# Tuning a minibinder against a GST C-terminal domain-containing protein

The target was a GST C-terminal domain-containing protein from Alphaproteobacteria.

Target sequence: MNNGVYRAGFATTQQAYEDAFDQLFDALDTLEARLGRSRYLLGDRVTEADWRLFTTLVRFDAVYHGHFKTNLHRIEDYPNLSNYVRDLYQVAGVAETVSLWHIKQHYYVSQRTINPTQIVPKGGEPDFARAHDRDHVTLRAAG

Starting minibinder: GFEEFLRLYKKFAKKFGFEDLYEMTKPSLEMAYKYGPDYLSEEDFEMILAFLENVEESHPEYASEARKAIKILRKMR

Structure prediction before any mutation:
């Protein structure tokens, strides 16, 4: 996942960009389908895998979509992925660790190879606090 | 080594319904083996590790093989 957005964003040829783009969205489609039948990546318990994926997904619409040109879809366009991000964001203590303002400033200002004007886009920020539907995803074996 | 890891990972993925994750992560694993650990993202590493640890914890009949696969995976970092 994360490698895919950076490979697209820092690609120096059209073919390298398109290959990374296609691989990224194939992976997102796979995860979207899986999260339709599993609340978390590996079942009914959150793992470190979920938190690693969260760090990419929380940045995607505000930064990667525009800055790295990974623009086929926003995460907000995926029913399961968007709700999954909101579910994790709303875990106690997590929202305090996420500042989209700071994240956008860091990427758009510091990565001048990609963004030489250092202009920070005004939009692209999902409302991570709005309600999610993840409680209804059927838990697999309860144990 | 790596061939044994892929064999075990694929076996468990088929057994436990995670073939989608195996197919998604296999290209990065092969690149990491051939060209170095930077080709294996933290996301993919943690996902594979969490899956194998679940196999180890939840399926005693596979715990020894799961531990073997985990050891090989950690050496790819």
């Amino acid at each position: 996942m994360n490698n895919g957005v950076y490979r697209a964003g820092f690609a120096t040829t059209q073919q390298a960009y398109e290959d990374a783009f296609d691989q990224l969205f194939d992976a997102l489609d796979t995860l979207e389908a899986r999260l339709g039948r599993s609340r978390y990546l590996l079942g009914d318990r959150v793992t470190e895998a979920d938190w690693r994926l969260f760090t990419t997904l929380v940045r995607f619409d505000a930064v990667y979509h525009g800055h790295f040109k990974t623009n086929l879809h926003r995460i907000e366009d995926y029913p399961n992925l968007s709700n999954y991000v909101r579910d994790l964001y709303q875990v106690a203590g997590v929202a305090e660790t996420v500042s989209l303002w700071h994240i956008k400033q860091h990427y758009y200002v510091s990565q001048r190879t990609i963004n030489p004007t250092q202009i920070v886009p005004k939009g692209g920020e999902p409302d991570f606090a709005r309600a999610h539907d993840r409680d209804h995803v059927t838990l697999r074996a309860a144990g | 080594g790596f061939e044994e890891f892929l064999r075990l990972y694929k076996k468990f993925a088929k057994k436990f319904g995670f073939e989608d994750l195996y197919e998604m992560t296999k290209p990065s694993l092969e690149m990491a083996y051939k060209y170095g650990p930077d080709y294996l993202s933290e996301e993919d590493f943690e996902m594979i590790l969490a899956f194998l640890e679940n196999v180890e914890e939840s399926h005693p009949e596979y715990a020894s093989e799961a531990r073997k696969a985990i050891k090989i995976l950690r050496k790819m970092r």

Every structure and binding effect described here was predicted by computer rather than measured in a lab.

## The target's N-terminus and its neighbors

In the first step, E43K yielded a looser predicted binder. E43, in the binder's third helix, had hydrogen-bonded to the target's T56 and the backbone of M1 and N2, while lying against R52. Lysine left no reliable pose, plausibly because it cannot accept those hydrogen bonds and brings positive charge toward an arginine.

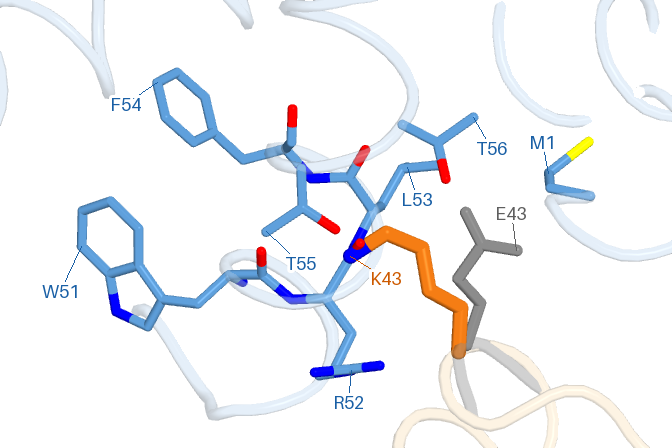
E43K overlaid on the earlier pose near target M1, R52 and T56, with the old side chain gray, the new one orange and target residues blue. Throughout, dashed lines are the polar contacts of just the one model drawn; a bond that most other predictions lack is treated as absent in the text.

With S41M introduced, predicted affinity fell sharply. This loop serine had rested against the target's N3, and the methionine variant could not be placed with confidence. The larger side chain may have suited the loop poorly.

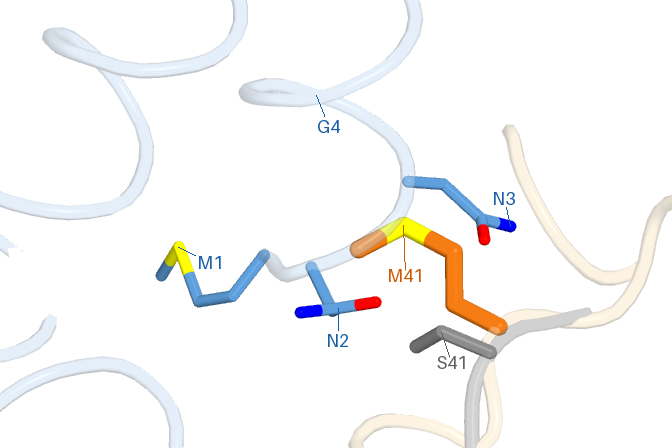
S41M overlaid on the earlier pose beside target M1, N2, N3 and G4.

F18K was likely a setback. F18, in the binder's second helix, had nestled against the target's L42 and R34, and with lysine the docking became uncertain. A flexible, charged chain is probably a poor substitute for a ring between a leucine and an arginine.

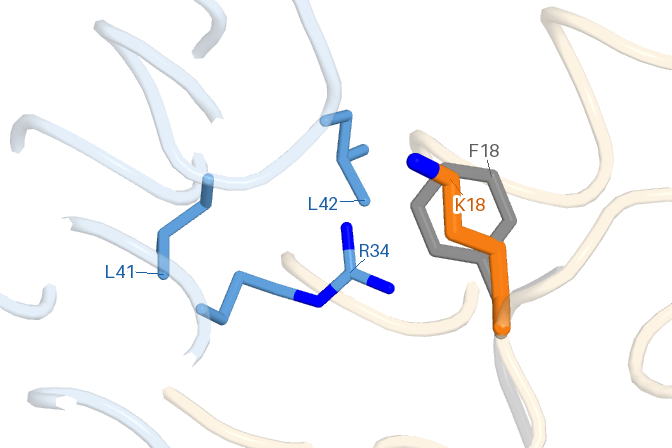
F18K overlaid on the earlier pose near target R34, L41 and L42.

## The third helix and its partners

The E46N variant was a weaker predicted binder than the baseline, still the starting design. E46 had lain across the target's E48, A49 and R52. Asparagine, which gave no dependable pose, may have been too short to cover that surface.

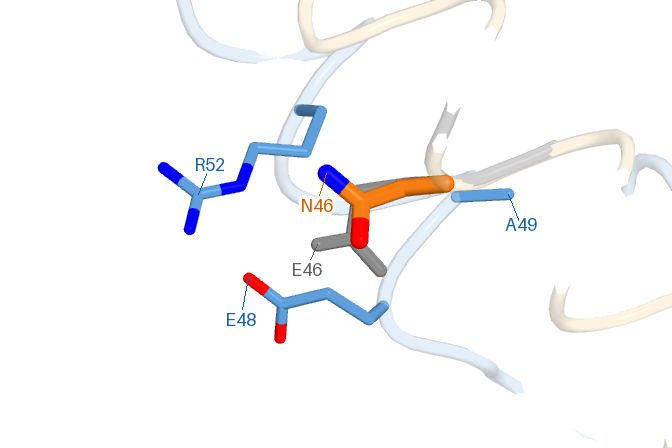
E46N beside target E48, A49 and R52.

For N54D, binding probably improved, and this variant became the baseline. N54, farther along the third helix, had only grazed the target's R45, and aspartate made no lasting contact. Elsewhere, the binder's E42 gained a salt bridge to the target's R52, so the benefit may have been indirect.

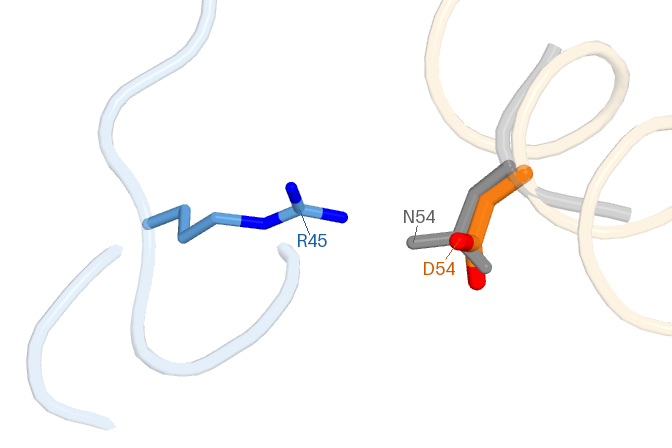
N54D near target R45.

S41M, applied to this new baseline, yielded a looser binder in the prediction. This time methionine settled against the target's N3, just as serine had. The contacts did not explain the decline, but the replacement had now fared worse in both backgrounds.

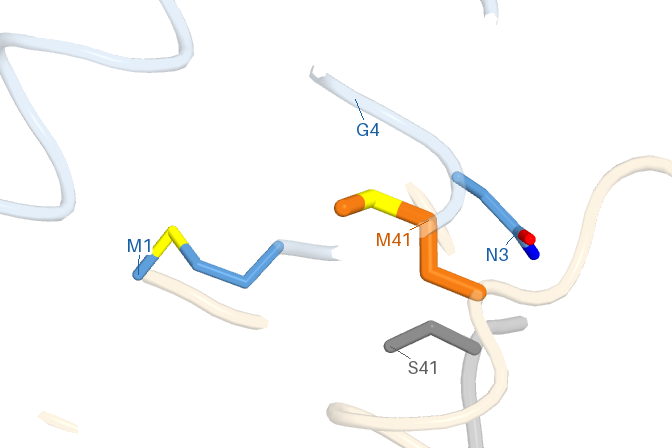
S41M beside target M1, N3 and G4.

With F18Q/D54S introduced, computed affinity dropped steeply. The pair removed both the ring lying on the target's R34 and L42 and the newly adopted aspartate. No trustworthy pose remained, and either replacement could have contributed.

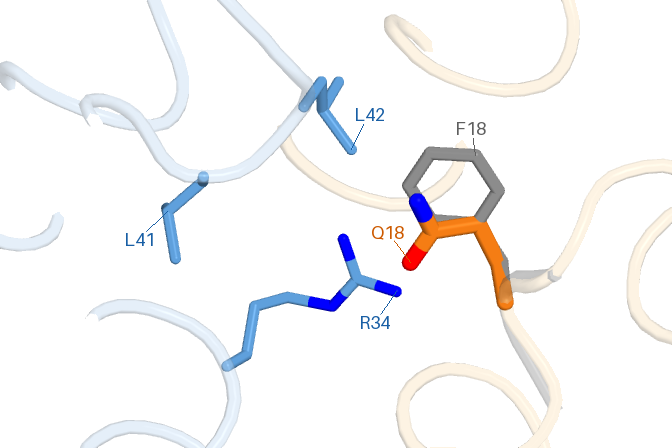
F18Q overlaid on the earlier pose near target R34, L41 and L42.

E46D was likely a change for the worse. Aspartate formed a salt bridge to the target's R52, but it gave up glutamate's broader packing and put negative charge close to the target's E48. Shorter reach and repulsion appeared to outweigh the new ion pair.

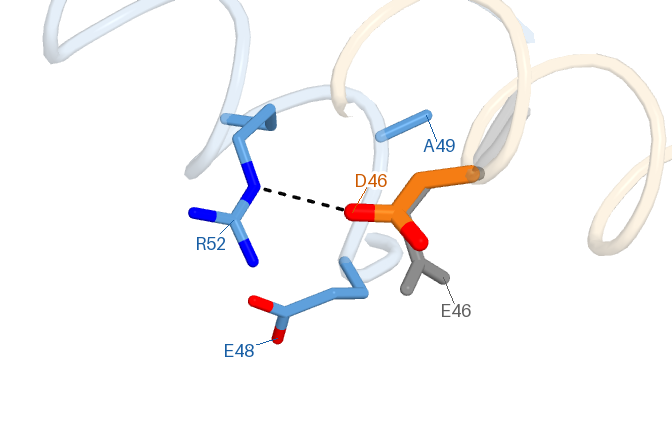
E46D among target E48, A49 and R52.

The E46Y variant was a stronger predicted binder and took over as the baseline. Tyrosine lay against the target's E48 and R52, though no longer A49. A broad, neutral ring can cover an arginine without repelling the adjacent glutamate. Since neutral asparagine had fared worse, size and shape probably mattered as well as charge.

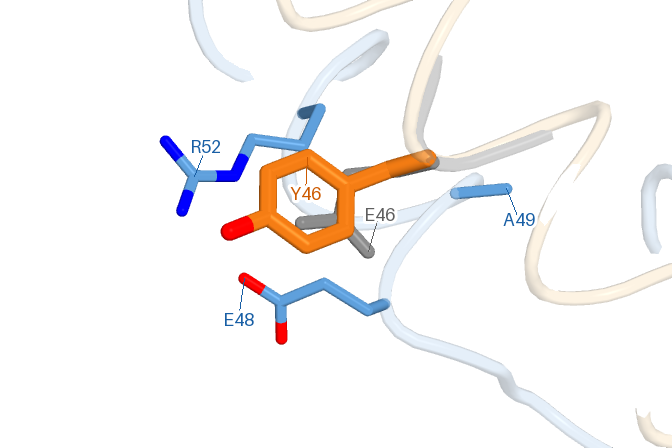
E46Y among target E48, A49 and R52.

For F18H/Y46E, binding probably deteriorated badly. Position 46 reverted to glutamate, the phenylalanine against the target's R34 and L42 became a smaller, more polar ring, and no convincing pose emerged. The N54D baseline had docked with E46 and differed only at position 18, which implicated histidine in the lost pose.

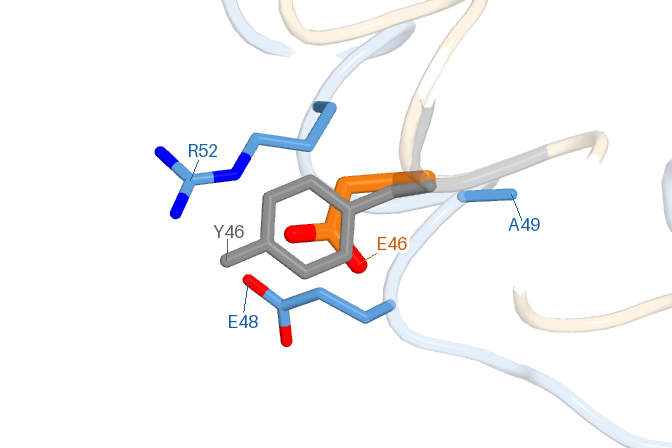
Y46E beside target E48, A49 and R52.

## The periphery and the contact helices

Y9W yielded a tighter predicted binder and was carried forward. Neither residue at this first-helix position kept steady contact with the target. The binder's S41 gained a hydrogen bond to the backbone of target M1, while its A50 lost contact with target T47. Tryptophan may have adjusted the binder's own packing, but the contacts offered no clear explanation.

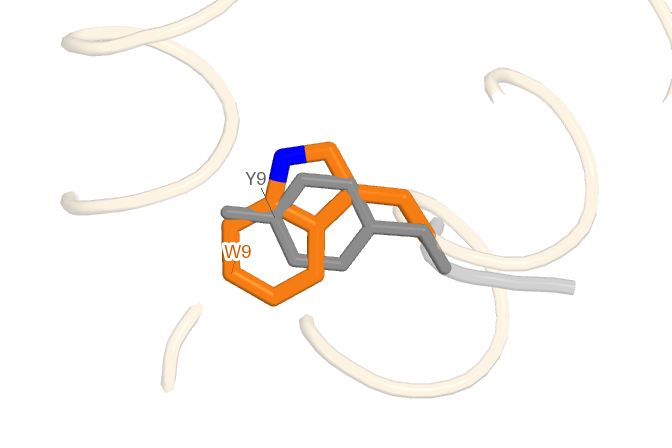
Y9W, with no target residue close enough to draw.

With R74K introduced, predicted affinity held steady, so the baseline stayed. This fourth-helix replacement preserved the charge, and neither side chain engaged the target. The hydrogen bond from binder S41 to target M1 disappeared, suggesting that it counted for little.

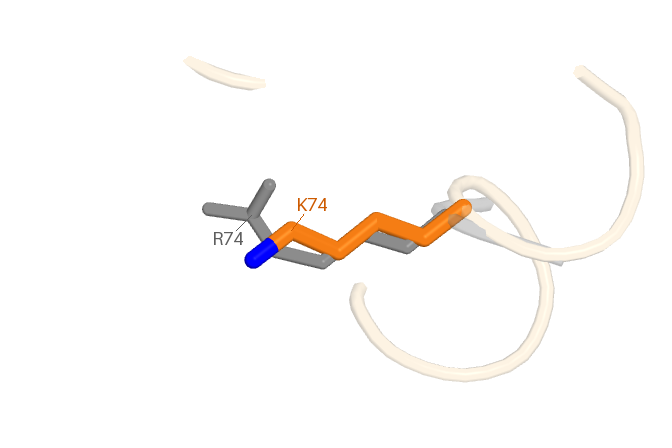
R74K, with no target residue close enough to draw.

E43R/Y46M was likely a major setback. Methionine still lay against the target's E48 and R52, but arginine touched only L53, forfeiting the hydrogen bonds to M1, N2 and T56. Other contacts went too, including the salt bridge from binder E42 to target R52. The result echoed E43K, although the two replacements could not be separated.

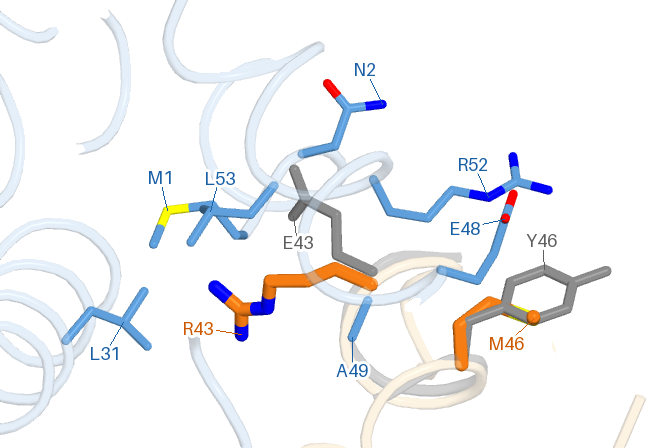
E43R/Y46M near target M1, N2, E48, R52 and L53.

The H59F variant was a weaker predicted binder than the baseline. Neither side chain at this loop position held on to the target, so the interface contacts left the loss unexplained.

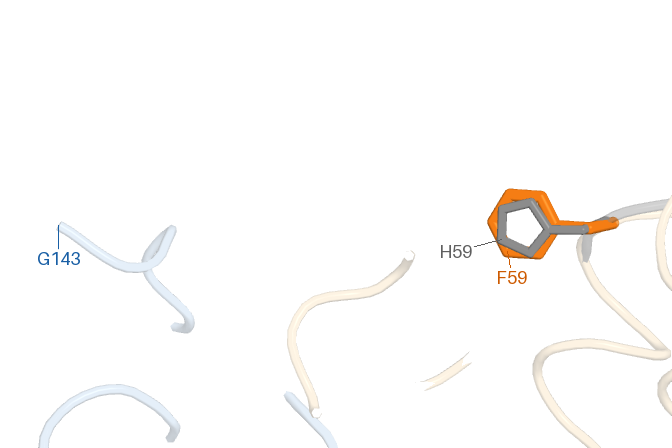
H59F near target G143.

## The patches around the target's R34 and N-terminus

For F18I/Y46E, binding probably suffered greatly. The pair removed the rings facing the target's R34 and L42 on one side and E48 and R52 on the other, and the pose became unreliable. Branched isoleucine may not reproduce phenylalanine's flat face, but the loss of tyrosine could also have contributed.

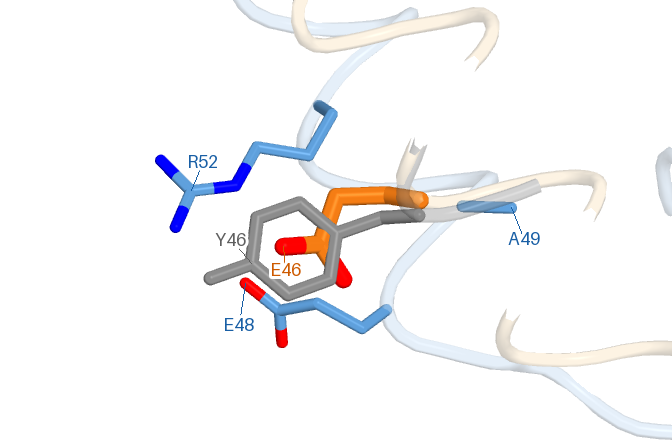
Y46E beside target E48, A49 and R52.

D20G yielded a far looser predicted binder. D20, in the second helix, had formed salt bridges to the target's R34 and R37 and leaned on T30. The variant docked differently, with glycine merely brushing target T113. The acid probably anchored the original orientation, and glycine may also have loosened the helix.

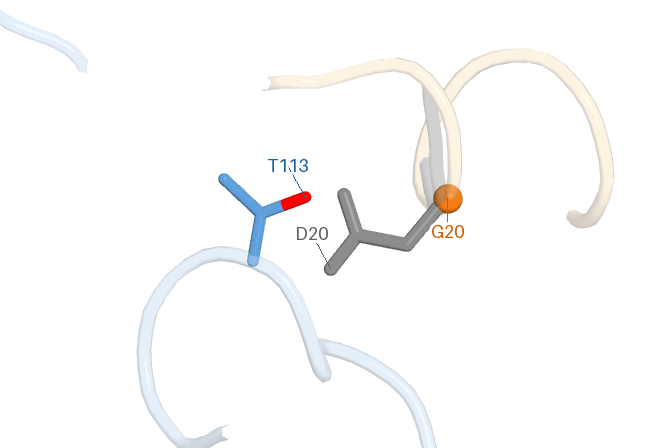
D20G near target T113, with the old binder overlaid on the new pose.

With D38H/D44P introduced, modelled affinity fell. Histidine skimmed the target's N3 much as the loop aspartate had, while proline lost D44's faint contact with target M1. The binder's E42 and A50 gained packing, but its Y39 lost a backbone hydrogen bond to target N3. Proline might have disturbed the third helix, though neither replacement was tested alone.

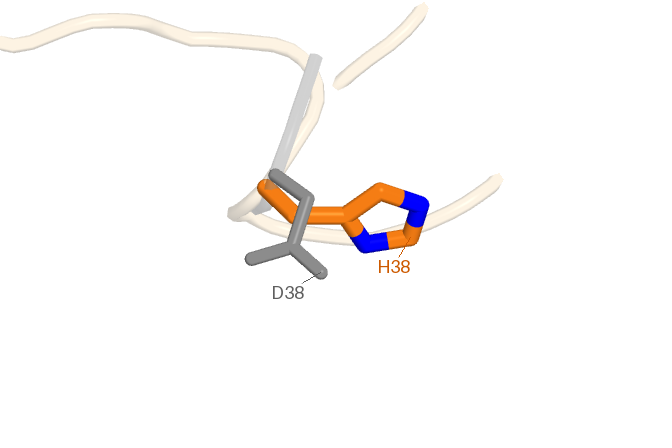
D38H, with no target residue close enough to draw.

F18Y/L40R was likely an improvement, and it became the baseline. Tyrosine kept the packing against the target's R34 and L42 and added a hydrogen bond to the L42 backbone. Arginine, like the loop leucine before it, hardly reached target N3. The binder's Y46 gained a hydrogen bond to target R52, while its E42 salt bridge and S41 hydrogen bond were lost. The new hydroxyl was an appealing explanation, but the credit belonged to the pair.

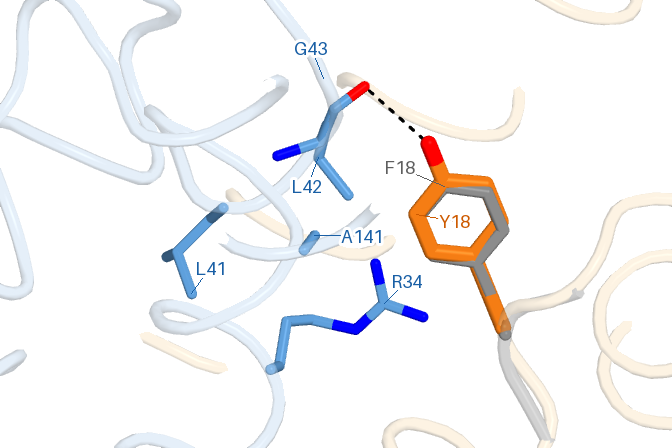
F18Y among target R34, L41, L42 and G43.

The E43D variant was about level with the baseline in predicted binding and was not kept. Aspartate retained the hydrogen bonds to the target's T56 and N2 backbone but no longer reached L53. The binder's S41, E42 and D44 picked up hydrogen bonds at the target's N-terminus without a net benefit. Either acid seemed able to serve here.

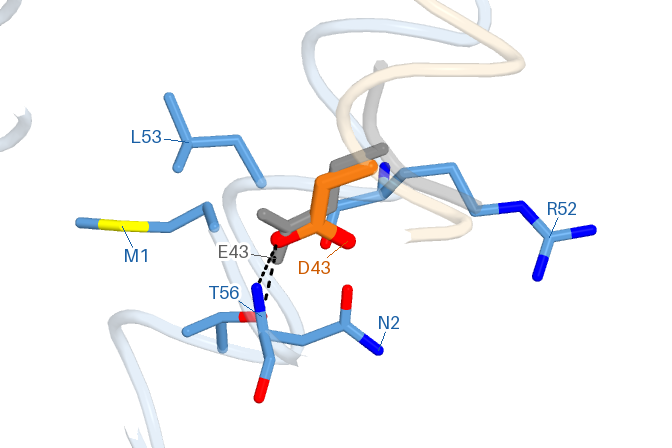
E43D among target M1, N2, R52, L53 and T56.

## The interface as a whole

The best design carried Y9W/F18Y/L40R/E46Y/N54D. It was predicted to bind far better than the starting minibinder, with a confidently modelled interface.

Final sequence: GFEEFLRLWKKFAKKFGYEDLYEMTKPSLEMAYKYGPDYRSEEDFYMILAFLEDVEESHPEYASEARKAIKILRKMR

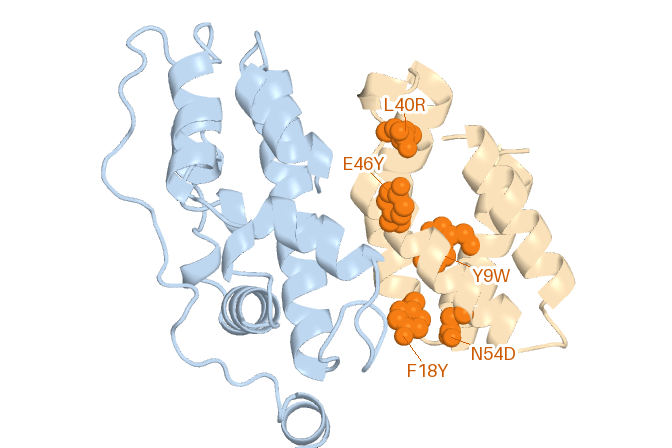
The final complex, with the target pale blue, the binder pale orange and the side chains that differ from the start as orange spheres.

On the binder's second helix, the predictions favored aspartate at position 20, paired with the target's R34 and R37, and a six-membered aromatic ring at 18, against R34 and L42. Tyrosine there also reached the L42 backbone. The binder's L21 and M24 added nonpolar packing along the target helix bearing A27, T30, L31 and R34, though neither was varied.

On the third helix, they favored an acid at 43, hydrogen-bonded to the target's N2 backbone and T56, and tyrosine at 46, across E48 and R52. The binder's M47, A50 and F51, also unvaried, covered target A49, T47 and L42. Tryptophan at 9 and aspartate at 54 were preferred despite making no steady contact.

The predictions argued against positive charge at binder position 43, short polar side chains at 46, glycine at 20, methionine at 41 and phenylalanine at 59. Every variant with something other than phenylalanine or tyrosine at 18 also lost its reliable pose, although most carried a second replacement.